# Designing a minibinder against ribose-phosphate pyrophosphokinase

Our target was ribose-phosphate pyrophosphokinase from Alphaproteobacteria.

Target sequence: MTFDIERIETLLRAAAGRRRAMSYSELLEAMDMRFTRPRMRALCVVLDEVDKRAEAAGQPALASLVVRELDRLPGQGWWTSRHDYVGPWEGPVAGAYLRSVQRVAFDYWKTSEDPEPAL

Starting binder sequence: PSSAEEMEALFEFLEVVEKFGSPELKAVYDAFKARLQELIGAGVDLNDEANRRQVLALYDRYFDNDFFNL

Co-folded model of the target and the binder:
């Protein structure tokens, strides 16, 4: 079973359009994969490449949209990659910084704005 | 998950590292692959559950130094 980077990019762009992050488990489940530690590690490697491809295309990074289920914060590797951030990796300051990064992707991939359907 | 499923996930992970890994991660991958090939050449049969568990433990030791993201 091979991790499909284009599938992952599609899922994350859709999540950005819905303005809602995905958990690591949600992303694996969307690819029909049961959570295992090697798959979690593999996903982190692919997300790094997703962000390199986004940068090359002039698009916002998408790895910020993948978070832990319990606290909705990204893993340690994401934080070490944030050269513009000095602060804790947990708590409300971390959450506010994360939201500022996520909002760039949310705004870029915003779907056509329709009012919520009456139904 | 079974040791067979974890071994499958391990090989999926190795494929991802080969394709997308950083130079630092690829160096760990090369060392692990060399060690695994030595074990297989010495007759370690991966159809055996105890041997799969041995290889999975080895994997955790090799990649544990790089595993702080989770």
């Amino acid at each position: 079973m091979t991790f499909d980077i284009e599938r992952i990019e599609t899922l994350l762009r859709a999540a950005a359009g819905r303005r809602r992050a995905m958990s690591y488990s949600e992303l694996l489940e969307a690819m029909d994969m049961r959570f295992t530690r090697p798959r979690m590690r593999a996903l982190c490697v692919v997300l790094d490449e997703v962000d390199k491809r986004a940068e090359a295309a002039g698009q916002p990074a998408l790895a910020s949209l993948v978070v832990r289920e319990l606290d909705r914060l990204p893993g340690q590797g994401w934080w070490t990659s944030r050269h513009d951030y000095v602060g804790p990796w947990e708590g409300p300051v971390a959450g506010a910084y994360l939201r500022s990064v996520q909002r760039v992707a949310f705004d870029y991939w915003k779907t056509s704005e329709d009012p919520e359907p009456a139904l | 998950p079974s040791s067979a499923e974890e071994m499958e996930a391990l090989f999926e992970f190795l494929e991802v590292v080969e394709k997308f890994g950083s130079p630092e991660l690829k160096a760990v991958y090369d060392a692990f692959k060399a060690r695994l090939q030595e074990l297989i050449g010495a007759g370690v049969d991966l159809n055996d559950e105890a041997n799969r568990r041995q290889v999975l433990a080895l994997y955790d030791r090799y990649f544990d130094n790089d595993f702080f993201n989770l």

Every structure and effect that follows was predicted by computation, not measured.

## 1. Asp60Ala

Given Asp60Ala in the binder, the model expected essentially unaltered binding. Asp60, on helix 3, had formed a salt bridge with the target's Arg41, whereas alanine made no lasting contact. Pairing opposite charges looked useful, but this pair apparently contributed little. The starting design remained the parent sequence, our best so far and the basis for the next mutant.

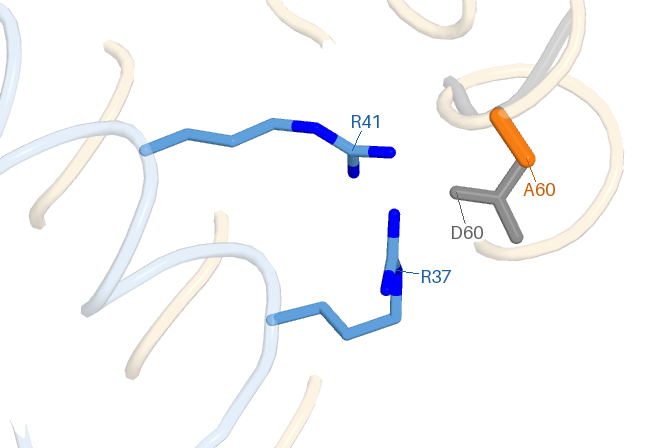
Asp60Ala, with the old side chain in gray, the new in orange, and target residues Arg37 and Arg41 in blue. In every panel, a dashed line is a polar contact in that particular model; a bond that most other predictions lack is treated as absent in the text.

## 2. Val16Ile and Phe20Asn

Once Val16Ile and Phe20Asn were introduced, the predicted interaction weakened. On helix 1, Val16 had rested against the target's Phe3, Ala42 and Val45, and isoleucine lost Ala42. Phe20 had covered the target's Ile5, Val46 and Glu49, while asparagine only grazed Val45. The binder's Glu12 also lost its salt bridge to target Arg39. A small polar group probably suited this largely greasy patch poorly, though we could not separate the substitutions. Neither was kept.

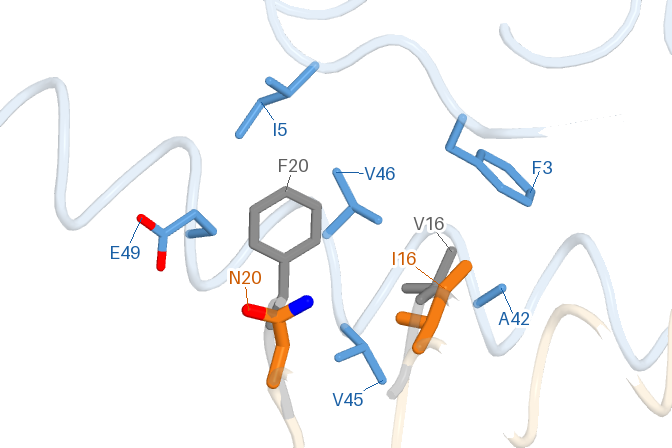
Val16Ile and Phe20Asn beside target residues Phe3, Ile5, Ala42, Val45, Val46 and Glu49.

## 3. Leu10Phe

Per the model, binding after Leu10Phe moved downward relative to the parent sequence. Leucine and phenylalanine alike only brushed the target's Pro38 from helix 1, so the contacts did not explain the decline. Leucine stayed.

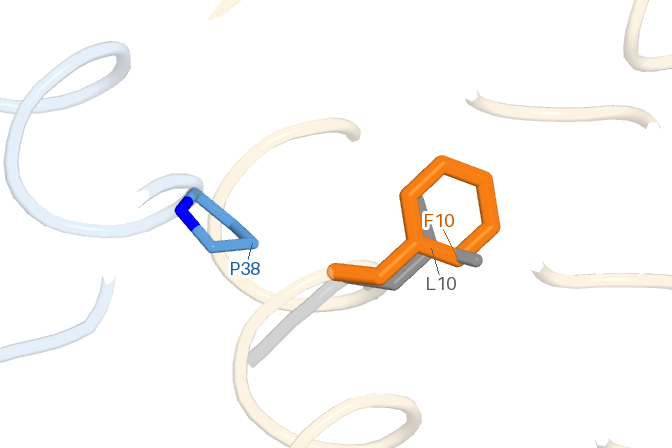
Leu10Phe near the target's Pro38.

## 4. Glu12Tyr and Val16Phe

In the mutant carrying Glu12Tyr and Val16Phe, predicted recognition of the target was far poorer. Glu12 had paired with the target's Arg39, and Val16 had nestled among its Phe3, Ala42 and Val45. The mutant could not be placed reliably, leaving us no new contacts to read. A ring may have been too bulky for valine's space, but either substitution could have been responsible, and both were dropped.

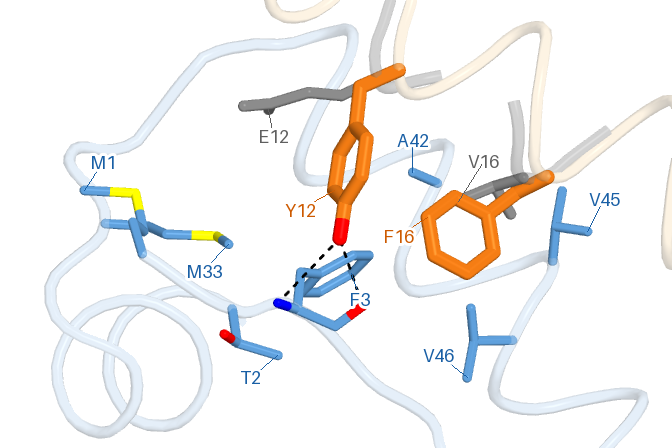
Glu12Tyr and Val16Phe with target residues including Phe3, Ala42, Val45 and Val46.

## 5. Ala9Asp and Leu70Arg

For Ala9Asp with Leu70Arg, the model expected binding to fall. Ala9, on helix 1, had sat against the target's Thr36, Pro38 and Arg39. Aspartate stayed there, hydrogen bonding to Thr36 and pairing with Arg39, but the binder's Glu5 and Glu12 lost their own bridges to that arginine.

At the binder's tail, Leu70 had lain against the target's Met40, Arg41 and Cys44, while arginine met only its Arg68. The cost may have come from lost hydrophobic packing, reshuffled charges, or both. The parent sequence stood.

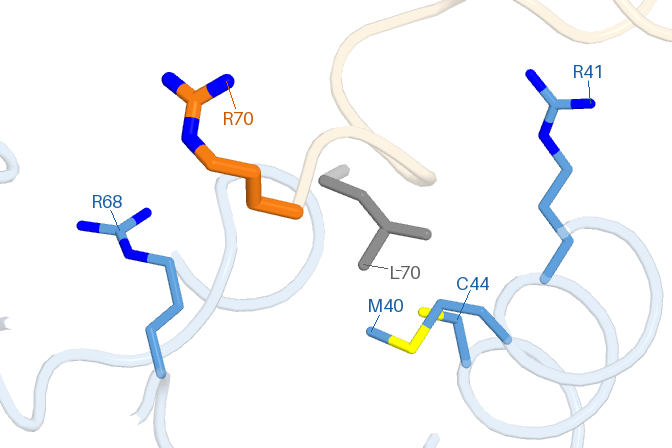
Leu70Arg with the target's Met40, Arg41, Cys44 and Arg68.

## 6. Phe20Leu

Given Phe20Leu, the model expected improved binding. Leucine preserved the contacts with the target's Val46 and Glu49 and exchanged its Ile5 for Met1. The position thus stayed hydrophobic, and a branched side chain perhaps fitted this surface more comfortably than a flat ring. This mutant became the parent sequence.

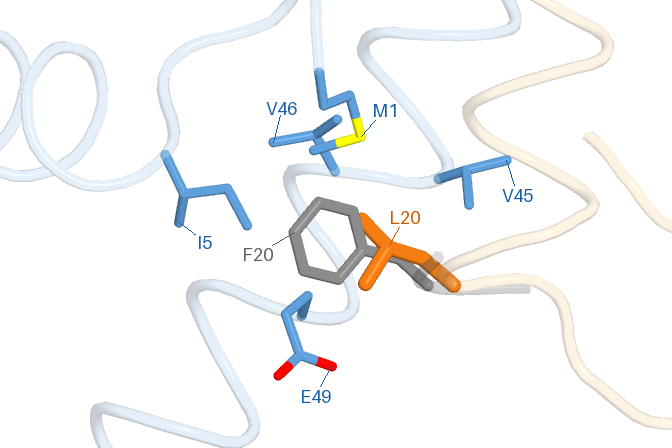
Phe20Leu among the target's Met1, Ile5, Val45, Val46 and Glu49.

## 7. Leu20Ala

Once Leu20Ala was introduced, the computed interaction weakened sharply. Where leucine had reached the target's Met1, Val46 and Glu49, alanine scarcely met its Val45. Set beside phenylalanine and leucine, this suggested that being nonpolar was not enough: the side chain also needed the length to span the gap. Leu20 was retained.

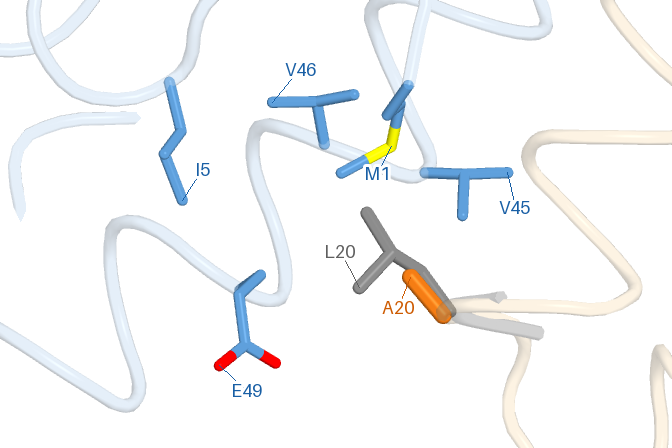
Leu20Ala facing the target's Met1, Ile5, Val45, Val46 and Glu49.

## 8. Phe13Asp

Per the model, binding after Phe13Asp dropped far below that of the parent sequence. Phe13, on helix 1, had pressed against the target's Pro38, Arg41 and Ala42; with aspartate, no trustworthy complex emerged. You might have expected an acid to suit the nearby arginine. More likely, the site depended on a broad nonpolar surface, and burying a charge there was costly. Phenylalanine stayed.

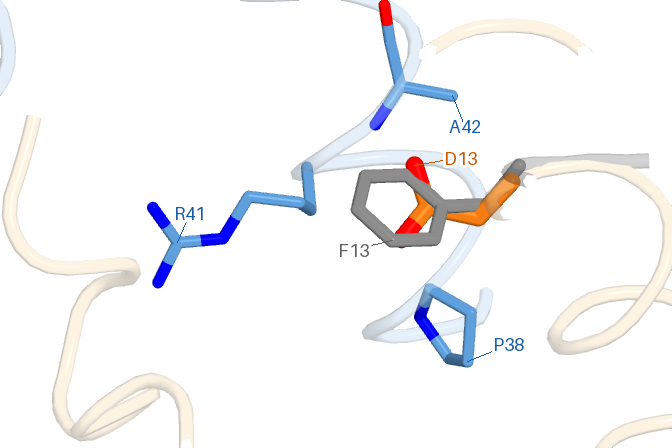
Phe13Asp beside the target's Pro38, Arg41 and Ala42.

## 9. Val16Arg and Lys19Ile

In the Val16Arg and Lys19Ile mutant, modelled recognition was much poorer. In the parent sequence, Val16 had been surrounded by the target's Met1, Phe3, Ala42, Val45 and Val46, while Lys19, a helical turn away, leaned on that same Met1. The mutant's placement was too uncertain to interpret. Forcing a long, charged side chain into a hydrophobic cluster was the plausible problem, although it was not tested alone. Both substitutions were discarded.

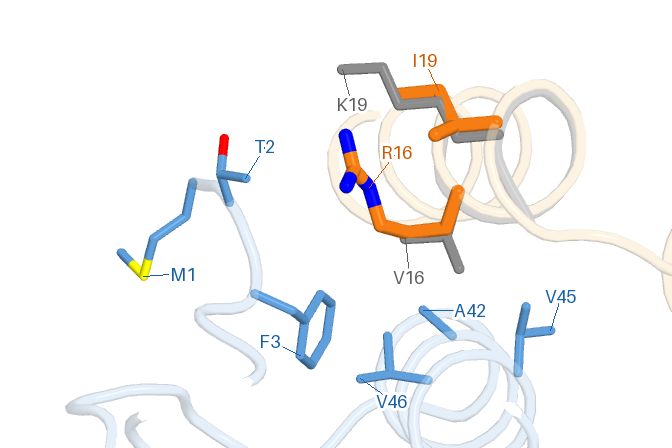
Val16Arg and Lys19Ile with target residues including Met1, Phe3, Ala42, Val45 and Val46.

## 10. Asp66Pro and Phe67Lys

For Asp66Pro with Phe67Lys, the model expected binding to rise. In the binder's C-terminal loop, Asp66 had only skimmed the target's Gln76, and Phe67 had no consistent partner. Proline now settled against Gln76 and lysine against the target's Thr80, while the backbones of binder residues Pro66 and Asn69 hydrogen bonded to that of target Gly77.

The binder's Phe68 did give up the target's Arg41 and Val45. Proline restricts backbone motion and may have organized the loop, but the credit belonged to the pair, and both entered the parent sequence.

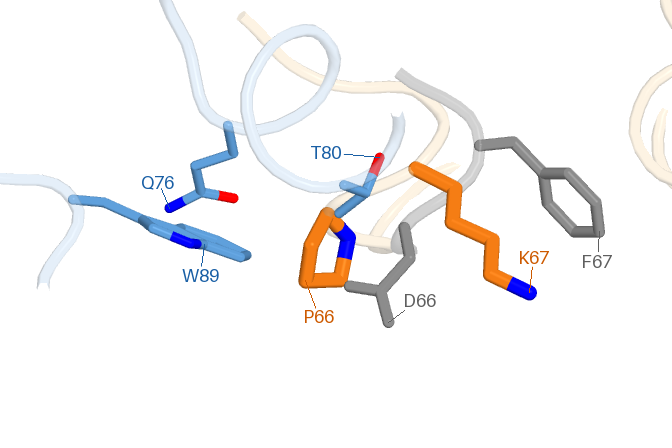
Asp66Pro and Phe67Lys near the target's Gln76, Thr80 and Trp89.

## 11. Glu12Ala and Lys19Ser

Given Glu12Ala and Lys19Ser, the model expected about the same binding. Glu12 had touched the target's Thr2 and bridged to its Arg39; alanine kept only a glancing contact with Thr2. Serine lost the contact that Lys19 had made with target Met1. These helix 1 interactions therefore seemed dispensable, but removing them brought no advantage, and the parent sequence was unchanged.

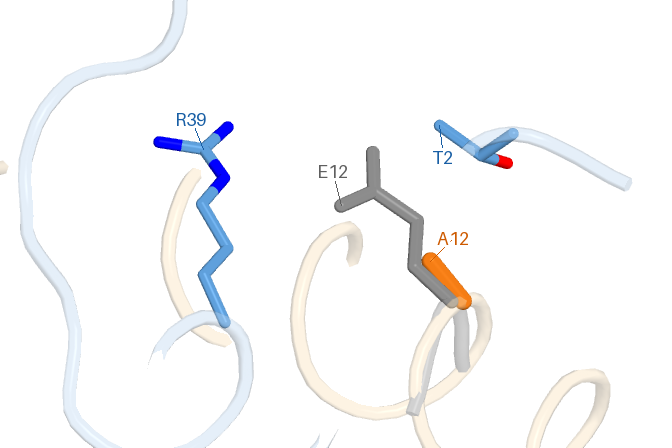
Glu12Ala with the target's Thr2 and Arg39.

## 12. Val17Tyr and Asp64Asn

Once Val17Tyr and Asp64Asn were introduced, the predicted interaction strengthened. Neither did much directly. On helix 1, Val17 had made no stable contact and tyrosine only brushed the target's Val45; in the loop, asparagine lost Asp64's faint touch on target Arg41.

The gains appeared elsewhere. The backbone of binder Phe63 hydrogen bonded to Arg41, binder Phe68 returned to that arginine, and binder Asn69 made a backbone hydrogen bond with target Gln76. Some helix 1 packing was lost, including Val16 against target Val46. Together the substitutions may have helped seat the binder's C-terminal region, and both were carried forward.

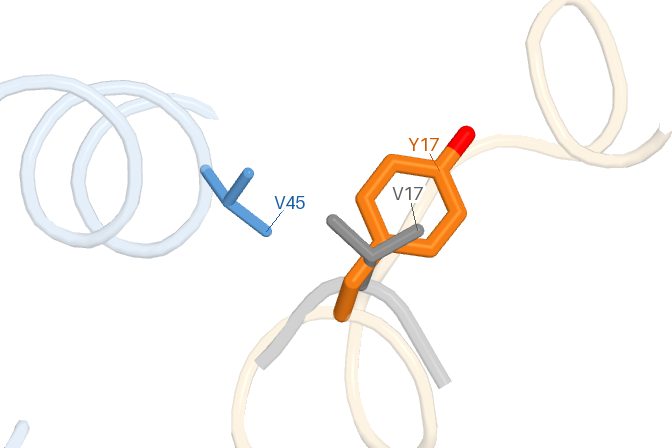
Val17Tyr near the target's Val45.

## 13. Glu12Asp

Per the model, binding after Glu12Asp moved neither up nor down appreciably. The shorter acid lost the salt bridge to the target's Arg39 and found no steady replacement, while the binder's Glu6 picked up target Thr36. As with alanine here, the bridge appeared to be optional. The parent sequence kept glutamate.

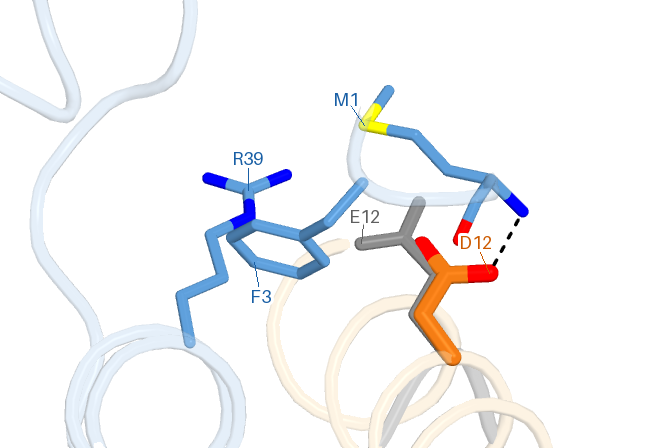
Glu12Asp with the target's Met1, Phe3 and Arg39.

## 14. Phe13Val and Leu20Asn

In the mutant combining Phe13Val and Leu20Asn, predicted recognition was far poorer. Phe13 had covered the target's Pro38, Arg41 and Ala42, and Leu20 its Val46 and Glu49. With one shrunk and the other made polar, the model found no dependable arrangement. That fitted the earlier signs that these positions needed hydrophobic bulk, without telling us which loss mattered more. Neither substitution was kept.

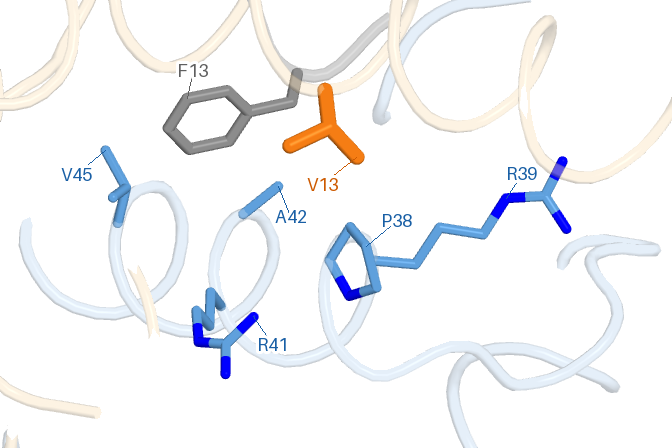
Phe13Val among the target's Pro38, Arg39, Arg41, Ala42 and Val45.

## 15. Ser2Phe and Glu15Met

For Ser2Phe with Glu15Met, the model expected binding to fall steeply. Ser2, in the binder's opening loop, had no regular target partner, and Glu15, on helix 1, had hydrogen bonded to the target's Thr2. The mutant could not be positioned with confidence, and those modest contacts hardly accounted for so large a decline. The parent sequence stood.

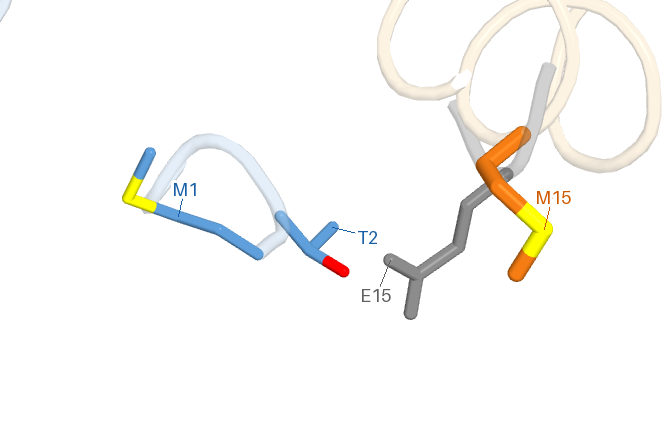
Glu15Met beside the target's Met1 and Thr2.

## 16. Asn69Leu and Leu70Asn

Given Asn69Leu and Leu70Asn, the model expected diminished binding. In the binder's tail, both original residues had made backbone hydrogen bonds to the target's Gln76, and Leu70 had tucked against its Tyr24, Met40 and Arg68. After the swap, they made only light contacts, including with Met40 and Gln76. Since the composition was identical, the placement of the polar and hydrophobic groups apparently mattered. The swap was not retained.

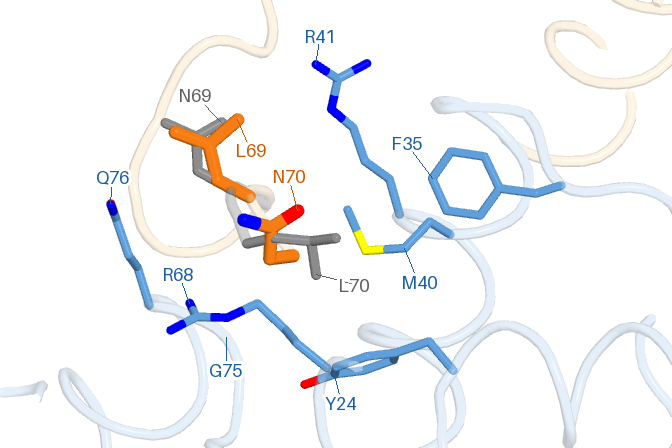
Asn69Leu and Leu70Asn with target residues including Tyr24, Met40, Arg68 and Gln76.

## What the predictions favored

The best design was mutant 12, which carried Val17Tyr, Phe20Leu, Asp64Asn, Asp66Pro and Phe67Lys. Its predicted binding was far better than the starting design's, and its interface was modelled with confidence.

Final binder sequence: PSSAEEMEALFEFLEVYEKLGSPELKAVYDAFKARLQELIGAGVDLNDEANRRQVLALYDRYFNNPKFNL

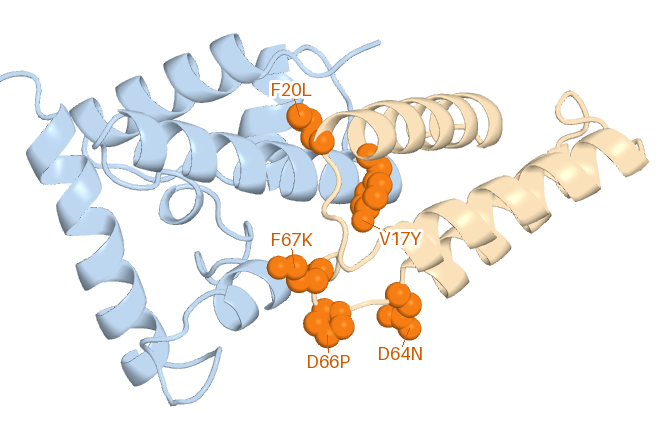
The whole final complex, with the target in pale blue, the binder in pale orange, and side chains that differ from the start as orange spheres.

So what did this target want? Above all, the predictions favored a hydrophobic stripe along binder helix 1: phenylalanine at 13 against the target's Pro38, Arg41 and Ala42; compact valine at 16 among its Phe3, Ala42 and Val45; and leucine at 20 against its Val46 and Glu49. Single substitutions supported the choices at 13 and 20, whereas position 16 was only ever changed with a partner.

They also favored a binder tail whose backbone hydrogen bonded to the target's Gln76 and Gly77, ending in a leucine against its Tyr24 and Met40. Pro66 with Lys67, and Tyr17 with Asn64, helped the binder as pairs. By contrast, the salt bridges from binder positions 12 and 60 each seemed expendable, despite the target's many arginines.

The predictions argued against small or polar residues at binder positions 13 and 20, and against phenylalanine at 10. With the caution due to paired substitutions, they also disfavored bulk or charge at 16, a polar or charged residue at 70, and Ser2Phe together with Glu15Met.